Interviewer: Which surface of the bacterial protein GrpE does this nanobody cover? Here are the sequences, each numbered sequentially rather than by an antibody scheme.

Target: MENREEFSDVLFKLLKEKEEEIKRLKEEVKTLSLLIKKERRDLEHFQKRWKEEEDERKIKQRGEIISSLLHIIDSLDDAKSKTNDKNLIQGLELIEKQFIDFLKDEGVEEVGVKGEKFDPSLHQAISIETTNNGEDDGTIIEVYRKGYKIKDFLIRPAYVKVYKKEVN

Starting nanobody: EVQLVESGGGLVQPGGSLRLSCTTSTSISSIDVMGWYRQAPGKQRELVASILSDGITGYADSMKGRFTISRDNARNTVFLEMNNLTTEDTAVYYCNANGSKVFRYGDNYWGQGTQVTVSS

Modelled complex:
Amino acid sequence: MENREEFSDVLFKLLKEKEEEIKRLKEEVKTLSLLIKKERRDLEHFQKRWKEEEDERKIKQRGEIISSLLHIIDSLDDAKSKTNDKNLIQGLELIEKQFIDFLKDEGVEEVGVKGEKFDPSLHQAISIETTNNGEDDGTIIEVYRKGYKIKDFLIRPAYVKVYKKEVN
Amino acid sequence: EVQLVESGGGLVQPGGSLRLSCTTSTSISSIDVMGWYRQAPGKQRELVASILSDGITGYADSMKGRFTISRDNARNTVFLEMNNLTTEDTAVYYCNANGSKVFRYGDNYWGQGTQVTVSS
Repeated sequence: MENREEFSDVLFKLLKEKEEEIKRLKEEVKTLSLLIKKERRDLEHFQKRWKEEEDERKIKQRGEIISSLLHIIDSLDDAKSKTNDKNLIQGLELIEKQFIDFLKDEGVEEVGVKGEKFDPSLHQAISIETTNNGEDDGTIIEVYRKGYKIKDFLIRPAYVKVYKKEVN
Repeated sequence: EVQLVESGGGLVQPGGSLRLSCTTSTSISSIDVMGWYRQAPGKQRELVASILSDGITGYADSMKGRFTISRDNARNTVFLEMNNLTTEDTAVYYCNANGSKVFRYGDNYWGQGTQVTVSS
């Protein structure tokens, strides 16, 4: 009689303990599942950012190499301006075109166009001419040295002369 | 990285002359463009003159003919010769270097400024 009641009480306590353990384990699984989802999103964000940073680094390295070669274009432009020999000018223009075509193939774009609006992110004003015409304000008059960029990386600004409206 | 030290400012009478100097901490031949700017009380900083690494010079129109920018690569110095000064030329004059290099594009370096006062 007494052994049957004690055995039943032990079994009931054991079932209660197992029920509580199951409840705790279910809550733990739910918590871990949410944590795994969060970590997967964080990893995807890191991988995207890392790839973007790698791509930017590669563009910067290419821009640095190309910047070292820009003096060749500057020298060709200077040589063309110092001669009236049409055959020599034509020969220099052919060489310059080969360099420009190479730069285009590398994704390089020229910046600084006479007549366009001055943009401080692309151009540097080294000379200023005053104007009374407000429509001319901030317009590029002359390009002293061409600028170059590759995608969003500016390799060198254009060095320009600009109109500036006189302020009285 | 690049340090600029101006000198040569001071008090001068109208019609007088001054020569400003700007000495750099690095080789001037490796700096793409150097220049002089000025700021009068209550006005914005304005370009006075510029000189590129290959010797091309540029000026604001109002300074052309009176001011001359030049460079001495051996002394790492850029000069501004100012002639026929007027009271309108009274300002703090700043040296500027643009270190547009492959590695540090867009960095501008400024000196502390030197006061030029034109007064009778």

Designer: Mainly strands and loops, plus a neighbouring helix. The binder's framework and CDR2 lie along the target's Ile126 to Thr130, CDR1 meets Arg145 and Tyr159, and CDR3 reaches Gln124 and helical Glu64. All structures and outcomes here are computed, not measured.

Interviewer: Is predicted binding tighter or looser after Asp32→Asn/Ile56→Arg/Phe103→Gln?

Designer: Tighter. In CDR1, Asn32 gives up the salt bridge to the target's Arg145 but still hydrogen-bonds to Tyr159. In CDR2, Arg56 adds a hydrogen bond to Tyr144's backbone, despite lying near positive Arg145. In CDR3, Gln103 trades packing on Glu64 for a backbone bond with Leu154. No mutation can be credited alone, and together they make the new parent sequence.

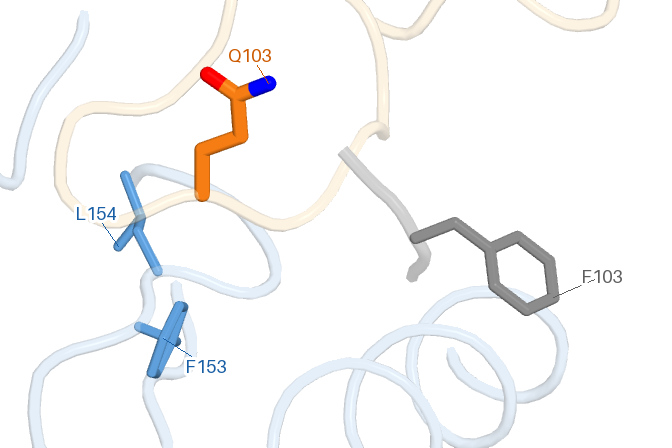
Phe103→Gln near the target's Phe153 and Leu154, old binder overlaid on the new pose, with the old side chain gray, the new orange and target residues blue. In every panel, a dashed line is a polar contact in that particular model; some don't hold up in repeat predictions, and the text doesn't count them.

Interviewer: Does Asn32→Asp/Leu52→Gly/Asn108→Pro improve the modelled fit?

Designer: No, predicted binding worsens greatly. The pose changes, with the binder's Asp32 meeting the target's Tyr144 and Pro108 taking its place at Tyr159. Gly52 loses leucine's packing against Ile126, Tyr144 and Tyr159, plausibly removing a hydrophobic anchor.

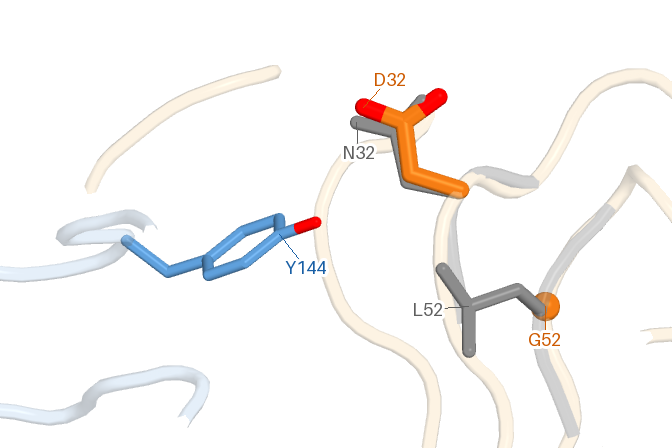
Asn32→Asp/Leu52→Gly with the target's Tyr144, old binder overlaid on the new pose.

Interviewer: Is binding lost with Ser100→Glu?

Designer: Yes, predicted binding declines. This CDR3 serine only grazes the target's Ser67 and Ile155, and glutamate finds no lasting partner. Elsewhere, the binder's Asn32 releases Tyr159 and its Ser53 releases Arg145. The local contacts don't explain those losses.

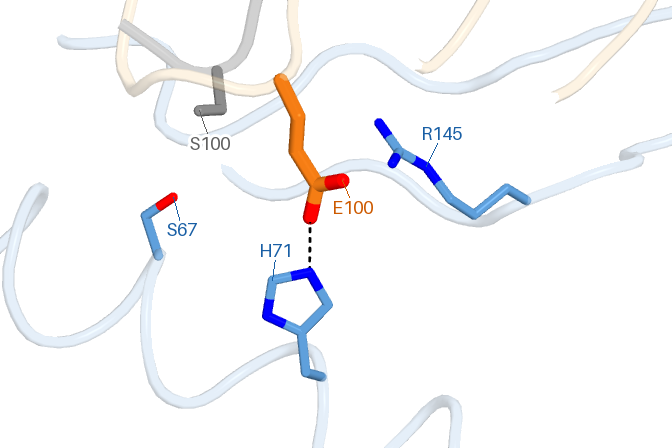
Ser100→Glu with the target's Ser67, His71 and Arg145.

Interviewer: I need a binder at least as good as the parent sequence. Does Ser50→Met/Arg104→Val/Tyr105→Ser clear that bar?

Designer: No, it's predicted to fall far short, with no reliable placement. In the parent, CDR2's Ser50 hydrogen-bonds to the backbone of the target's Ile126, while CDR3's Arg104 forms salt bridges with Glu56 and Asp152. Neither replacement side chain can do the same. Tyr105 has no steady contact to lose.

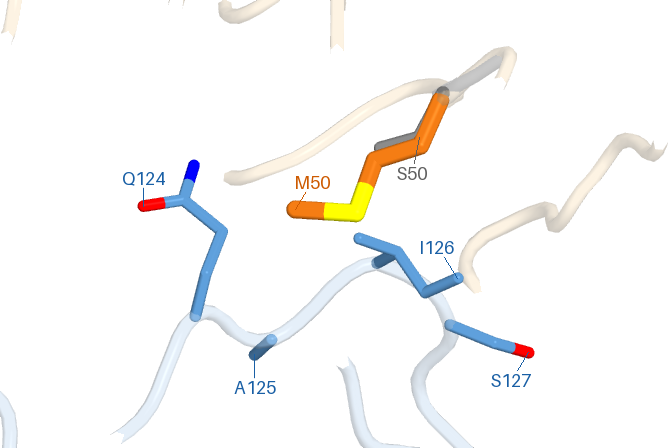
Ser50→Met overlaid on the parent pose, beside target residues Gln124 to Ser127.

Interviewer: Following Gly58→Ser/Ser100→Asn/Gly106→Ala, how does the binder compare with the parent sequence?

Designer: It's predicted to bind far worse, and no convincing pose emerges. The original residues merely brush the target: Gly58 at Ile126 and Ser127, Ser100 at Ser67 and Ile155, and Gly106 at Leu154. Crowding is possible, but the contacts don't identify a cause.

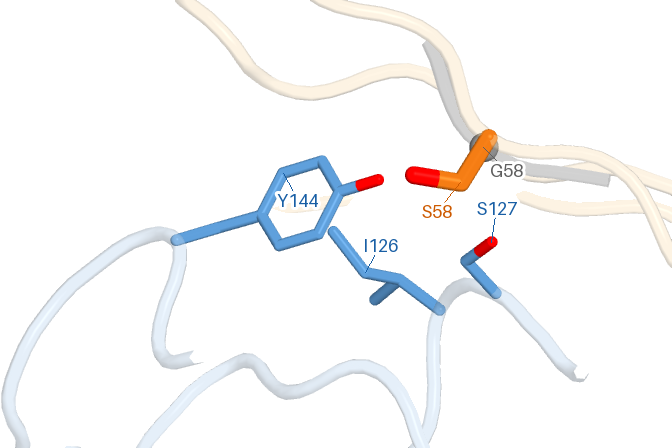
Gly58→Ser overlaid on the parent pose, near the target's Ile126, Ser127 and Tyr144.

Interviewer: Assume Leu52→Ile is introduced. Is binding predicted to drop?

Designer: Yes, sharply. Isoleucine still packs against the target's Ile126 and Tyr159 but misses Tyr144, and the binder's Ser53 and Asp54 lose their bonds to Arg145. Branching closer to the backbone may displace CDR2, so shape seems to matter as well as hydrophobicity.

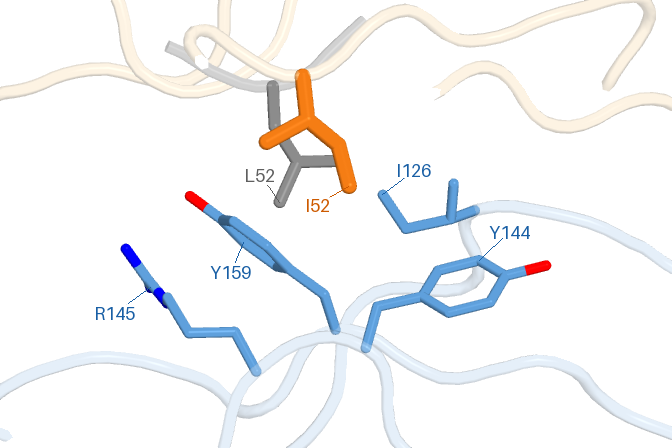
Leu52→Ile among the target's Ile126, Tyr144, Arg145 and Tyr159.

Interviewer: Tighter or looser predicted binding after Gly106→Pro?

Designer: Tighter. Where glycine only skims the target's Leu154, proline nestles against Pro120, Ser121, Leu154 and Pro157, although the binder's Asn98 stops packing on Gln124. The ring probably fills a largely nonpolar patch and may stiffen CDR3. This becomes the parent sequence for the next round.

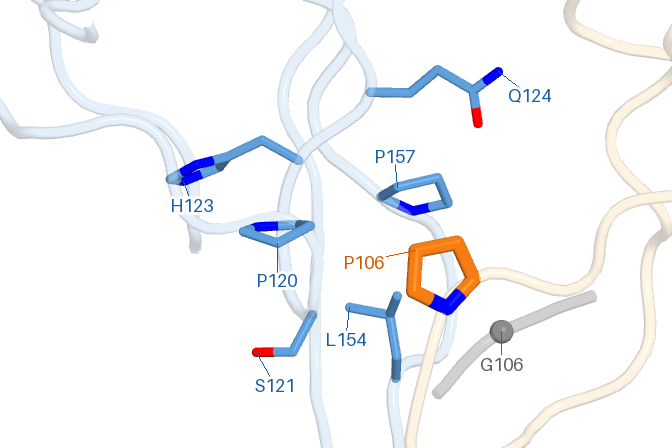
Gly106→Pro with the target's Pro120, Ser121, His123, Gln124, Leu154 and Pro157.

Interviewer: Does Gly58→Tyr/Asn98→Asp/Arg104→Val improve complementarity?

Designer: No, predicted binding worsens severely, leaving no trustworthy pose. Tyr58 adds bulk beside the target's Ile126. Asp98 lacks the donor group of the asparagine that hydrogen-bonds to Gln124 and Tyr159, and Val104 cannot form a salt bridge with Glu56. Any of these could contribute.

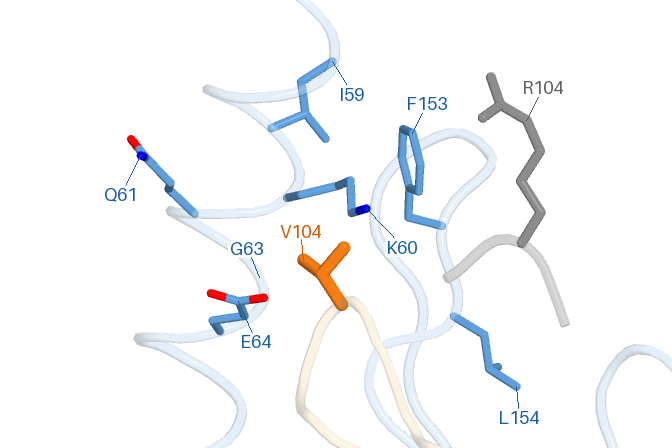
Arg104→Val overlaid on the parent pose, near the target's Lys60, Glu64 and Phe153.

Interviewer: Is binding lost with Leu52→Ile/Gln103→Phe/Asp107→Leu?

Designer: Yes, predicted binding declines steeply. The pose shifts, and Ile52 exchanges the target's Tyr144 for Tyr159. Phe103 gains packing against the helix, Phe153 and Ile155 but loses the backbone bond to Leu154. Binder position 107 has no stable contact either way. Since Leu52→Ile alone is already costly, it is a likely contributor.

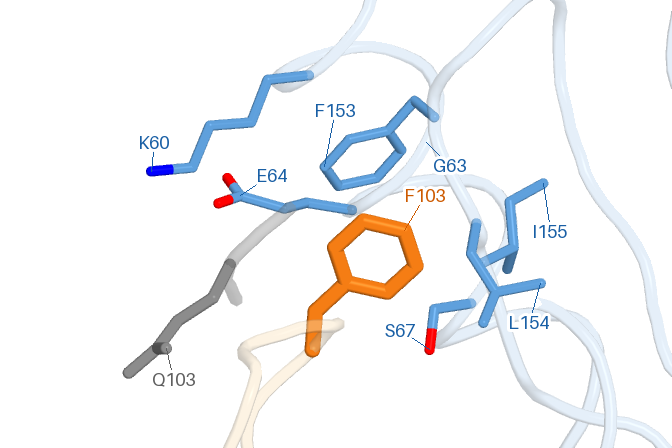
Gln103→Phe near the target's Glu64, Phe153 and Ile155, old binder overlaid on the new pose.

Interviewer: Does Asp54→Asn/Gln103→Phe/Asp107→Pro at least match the parent sequence?

Designer: No, it's predicted to fall short. Neutral Asn54 loses the salt bridge to the target's Arg145, while the binder's Arg56 swaps Tyr144's backbone for a salt bridge with Glu142. Phe103 touches Lys60 and keeps the Leu154 bond, and Pro107 finds no partner. The missing charge at 54 may matter, but it isn't isolated.

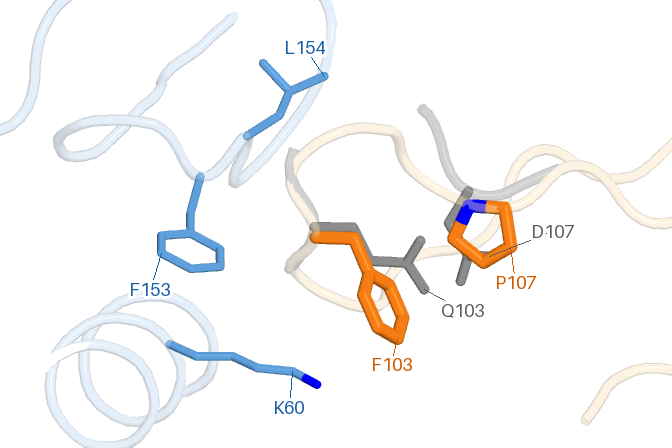
Gln103→Phe/Asp107→Pro with the target's Lys60, Phe153 and Leu154.

Interviewer: With Gln103→Phe alone, how does the binder compare?

Designer: It's predicted to bind worse. The ring packs broadly, from the target's Ile59 and Lys60 to Phe153 and Ile155, but the backbone bond to Leu154 goes. The binder's Val102 also leaves Glu64, and Arg104 loses its salt bridge to Glu56. The bulk seems to unsettle its neighbours.

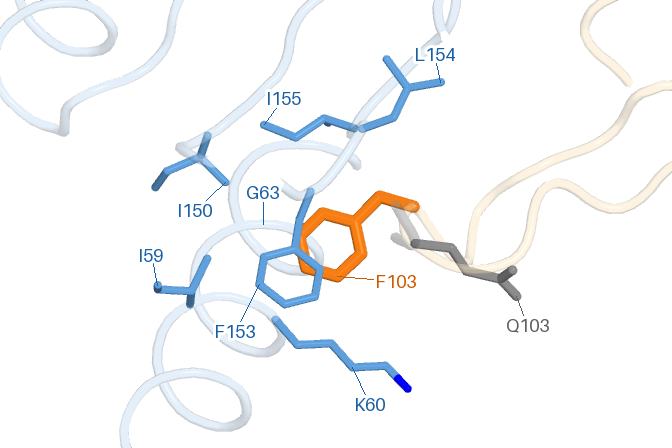
Gln103→Phe among target residues including Ile59, Lys60, Phe153 and Leu154.

Interviewer: Suppose we introduce Ser50→Phe/Ser53→Thr/Tyr59→Asn. Is binding predicted to drop?

Designer: Yes, drastically, with no dependable pose. Phe50 removes the hydroxyl facing the target's Ile126, and Thr53 adds a methyl where serine bonds to Arg145. Tyr59 holds Ser127 and Ile128 through its backbone, which asparagine could also do. I suspect position 50, though these mutations can't be separated.

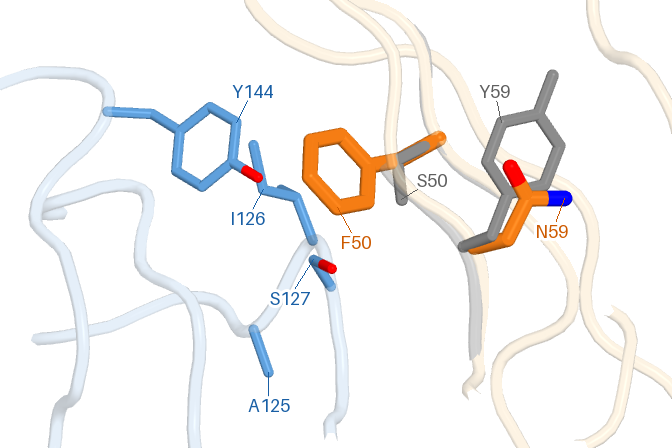
Ser50→Phe/Tyr59→Asn overlaid on the parent pose, near the target's Ile126, Ser127 and Tyr144.

Interviewer: Is modelled binding tighter or looser after Asn32→Thr/Arg56→Glu/Pro106→Gln?

Designer: Much looser, and the binder can't be placed with confidence. In the parent, Asn32 rests on the target's Tyr159, Arg56 bonds to Tyr144's backbone, and Pro106 sits by Pro120 and Pro157. Glu56 might seem a match for the target's Arg145, but any benefit doesn't rescue this combination.

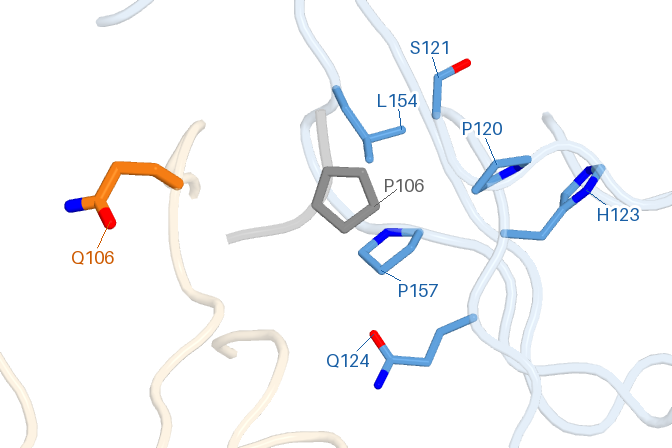
Pro106→Gln overlaid on the parent pose, near the target's Pro120, Leu154 and Pro157.

Interviewer: Does Ser50→Tyr improve complementarity?

Designer: No, predicted binding worsens greatly, without a credible pose. Serine sits snugly against the target's Ile126 and bonds to its backbone. Tyrosine also has a hydroxyl, but on a long ring that probably cannot fit.

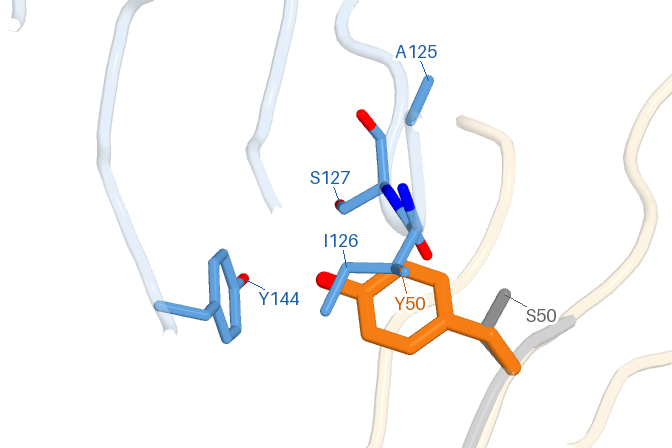
Ser50→Tyr overlaid on the parent pose, near the target's Ala125, Ile126, Ser127 and Tyr144.

Interviewer: Is binding lost with Asp54→Trp?

Designer: Yes, predicted binding declines heavily, and no pose is convincing. A bulky, neutral ring replaces the salt bridge to the target's Arg145. The earlier variant containing Asn54 suffers less, suggesting that size adds to the cost of losing the charge.

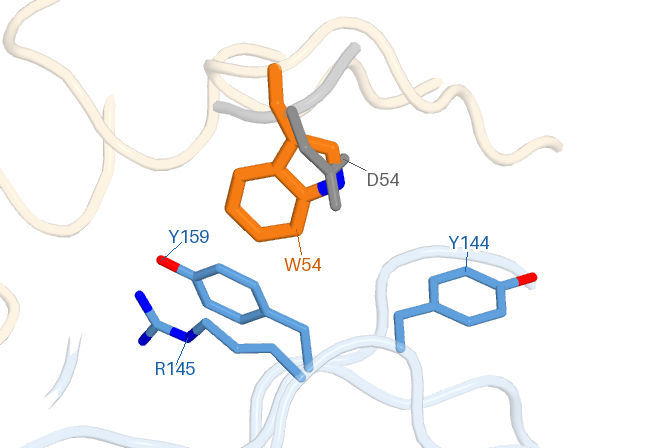
Asp54→Trp with the target's Tyr144, Arg145 and Tyr159.

Interviewer: Is Ser50→Glu at least as good as the parent sequence?

Designer: No, it's predicted to fall far short, with no reliable placement. Glutamate would put a longer, charged group where serine bonds to the target's Ile126 backbone. Every variant enlarging position 50 fares badly, which suggests a cramped site.

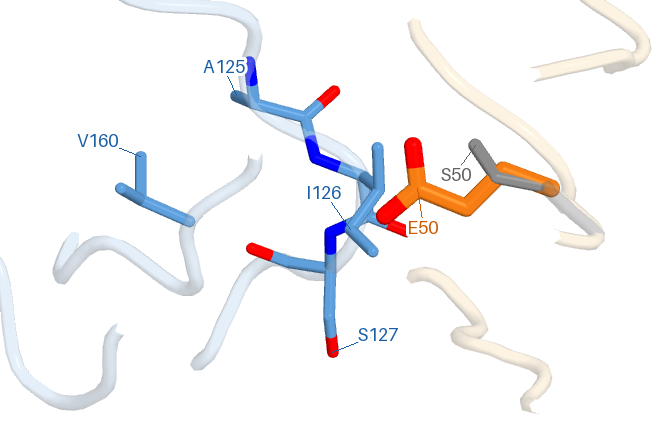
Ser50→Glu overlaid on the parent pose, near the target's Ala125, Ile126, Ser127 and Val160.

Interviewer: Which design comes out best overall?

Designer: The one carrying Asp32→Asn/Ile56→Arg/Phe103→Gln/Gly106→Pro. It's predicted to bind far better than the start, with moderate confidence in the interface.

Final nanobody: EVQLVESGGGLVQPGGSLRLSCTTSTSISSINVMGWYRQAPGKQRELVASILSDGRTGYADSMKGRFTISRDNARNTVFLEMNNLTTEDTAVYYCNANGSKVQRYPDNYWGQGTQVTVSS

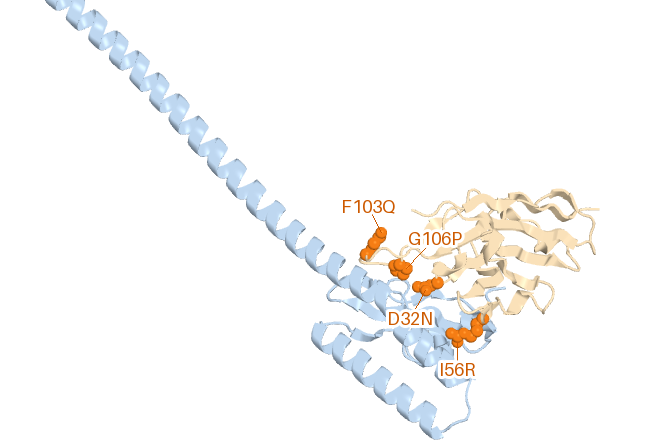
The final complex, with the target pale blue, the binder pale orange and side chains that differ from the start as orange spheres.

Interviewer: What does this target want from a binder?

Designer: The predictions favor a close fit along the target's Ile126 to Thr130, with packing from the binder's Leu47, backbone bonds from Tyr59 and Asp61, and a small hydrogen-bonding serine at 50. Nearby, they favor leucine at 52 against Ile126 and Tyr144, with Ser53 and negative Asp54 holding Arg145.

In CDR3, they favor glutamine over phenylalanine at 103, and proline at 106 against the target's Pro120, Leu154 and Pro157. The binder's Asn32, Arg56, Asn98 and Arg104 also make contacts that look worth keeping, though none is tested alone.

They argue against larger residues at 50, isoleucine at 52, tryptophan at 54 and glutamate at 100. Extra packing appears useful only when the surrounding hydrogen bonds and salt bridges survive.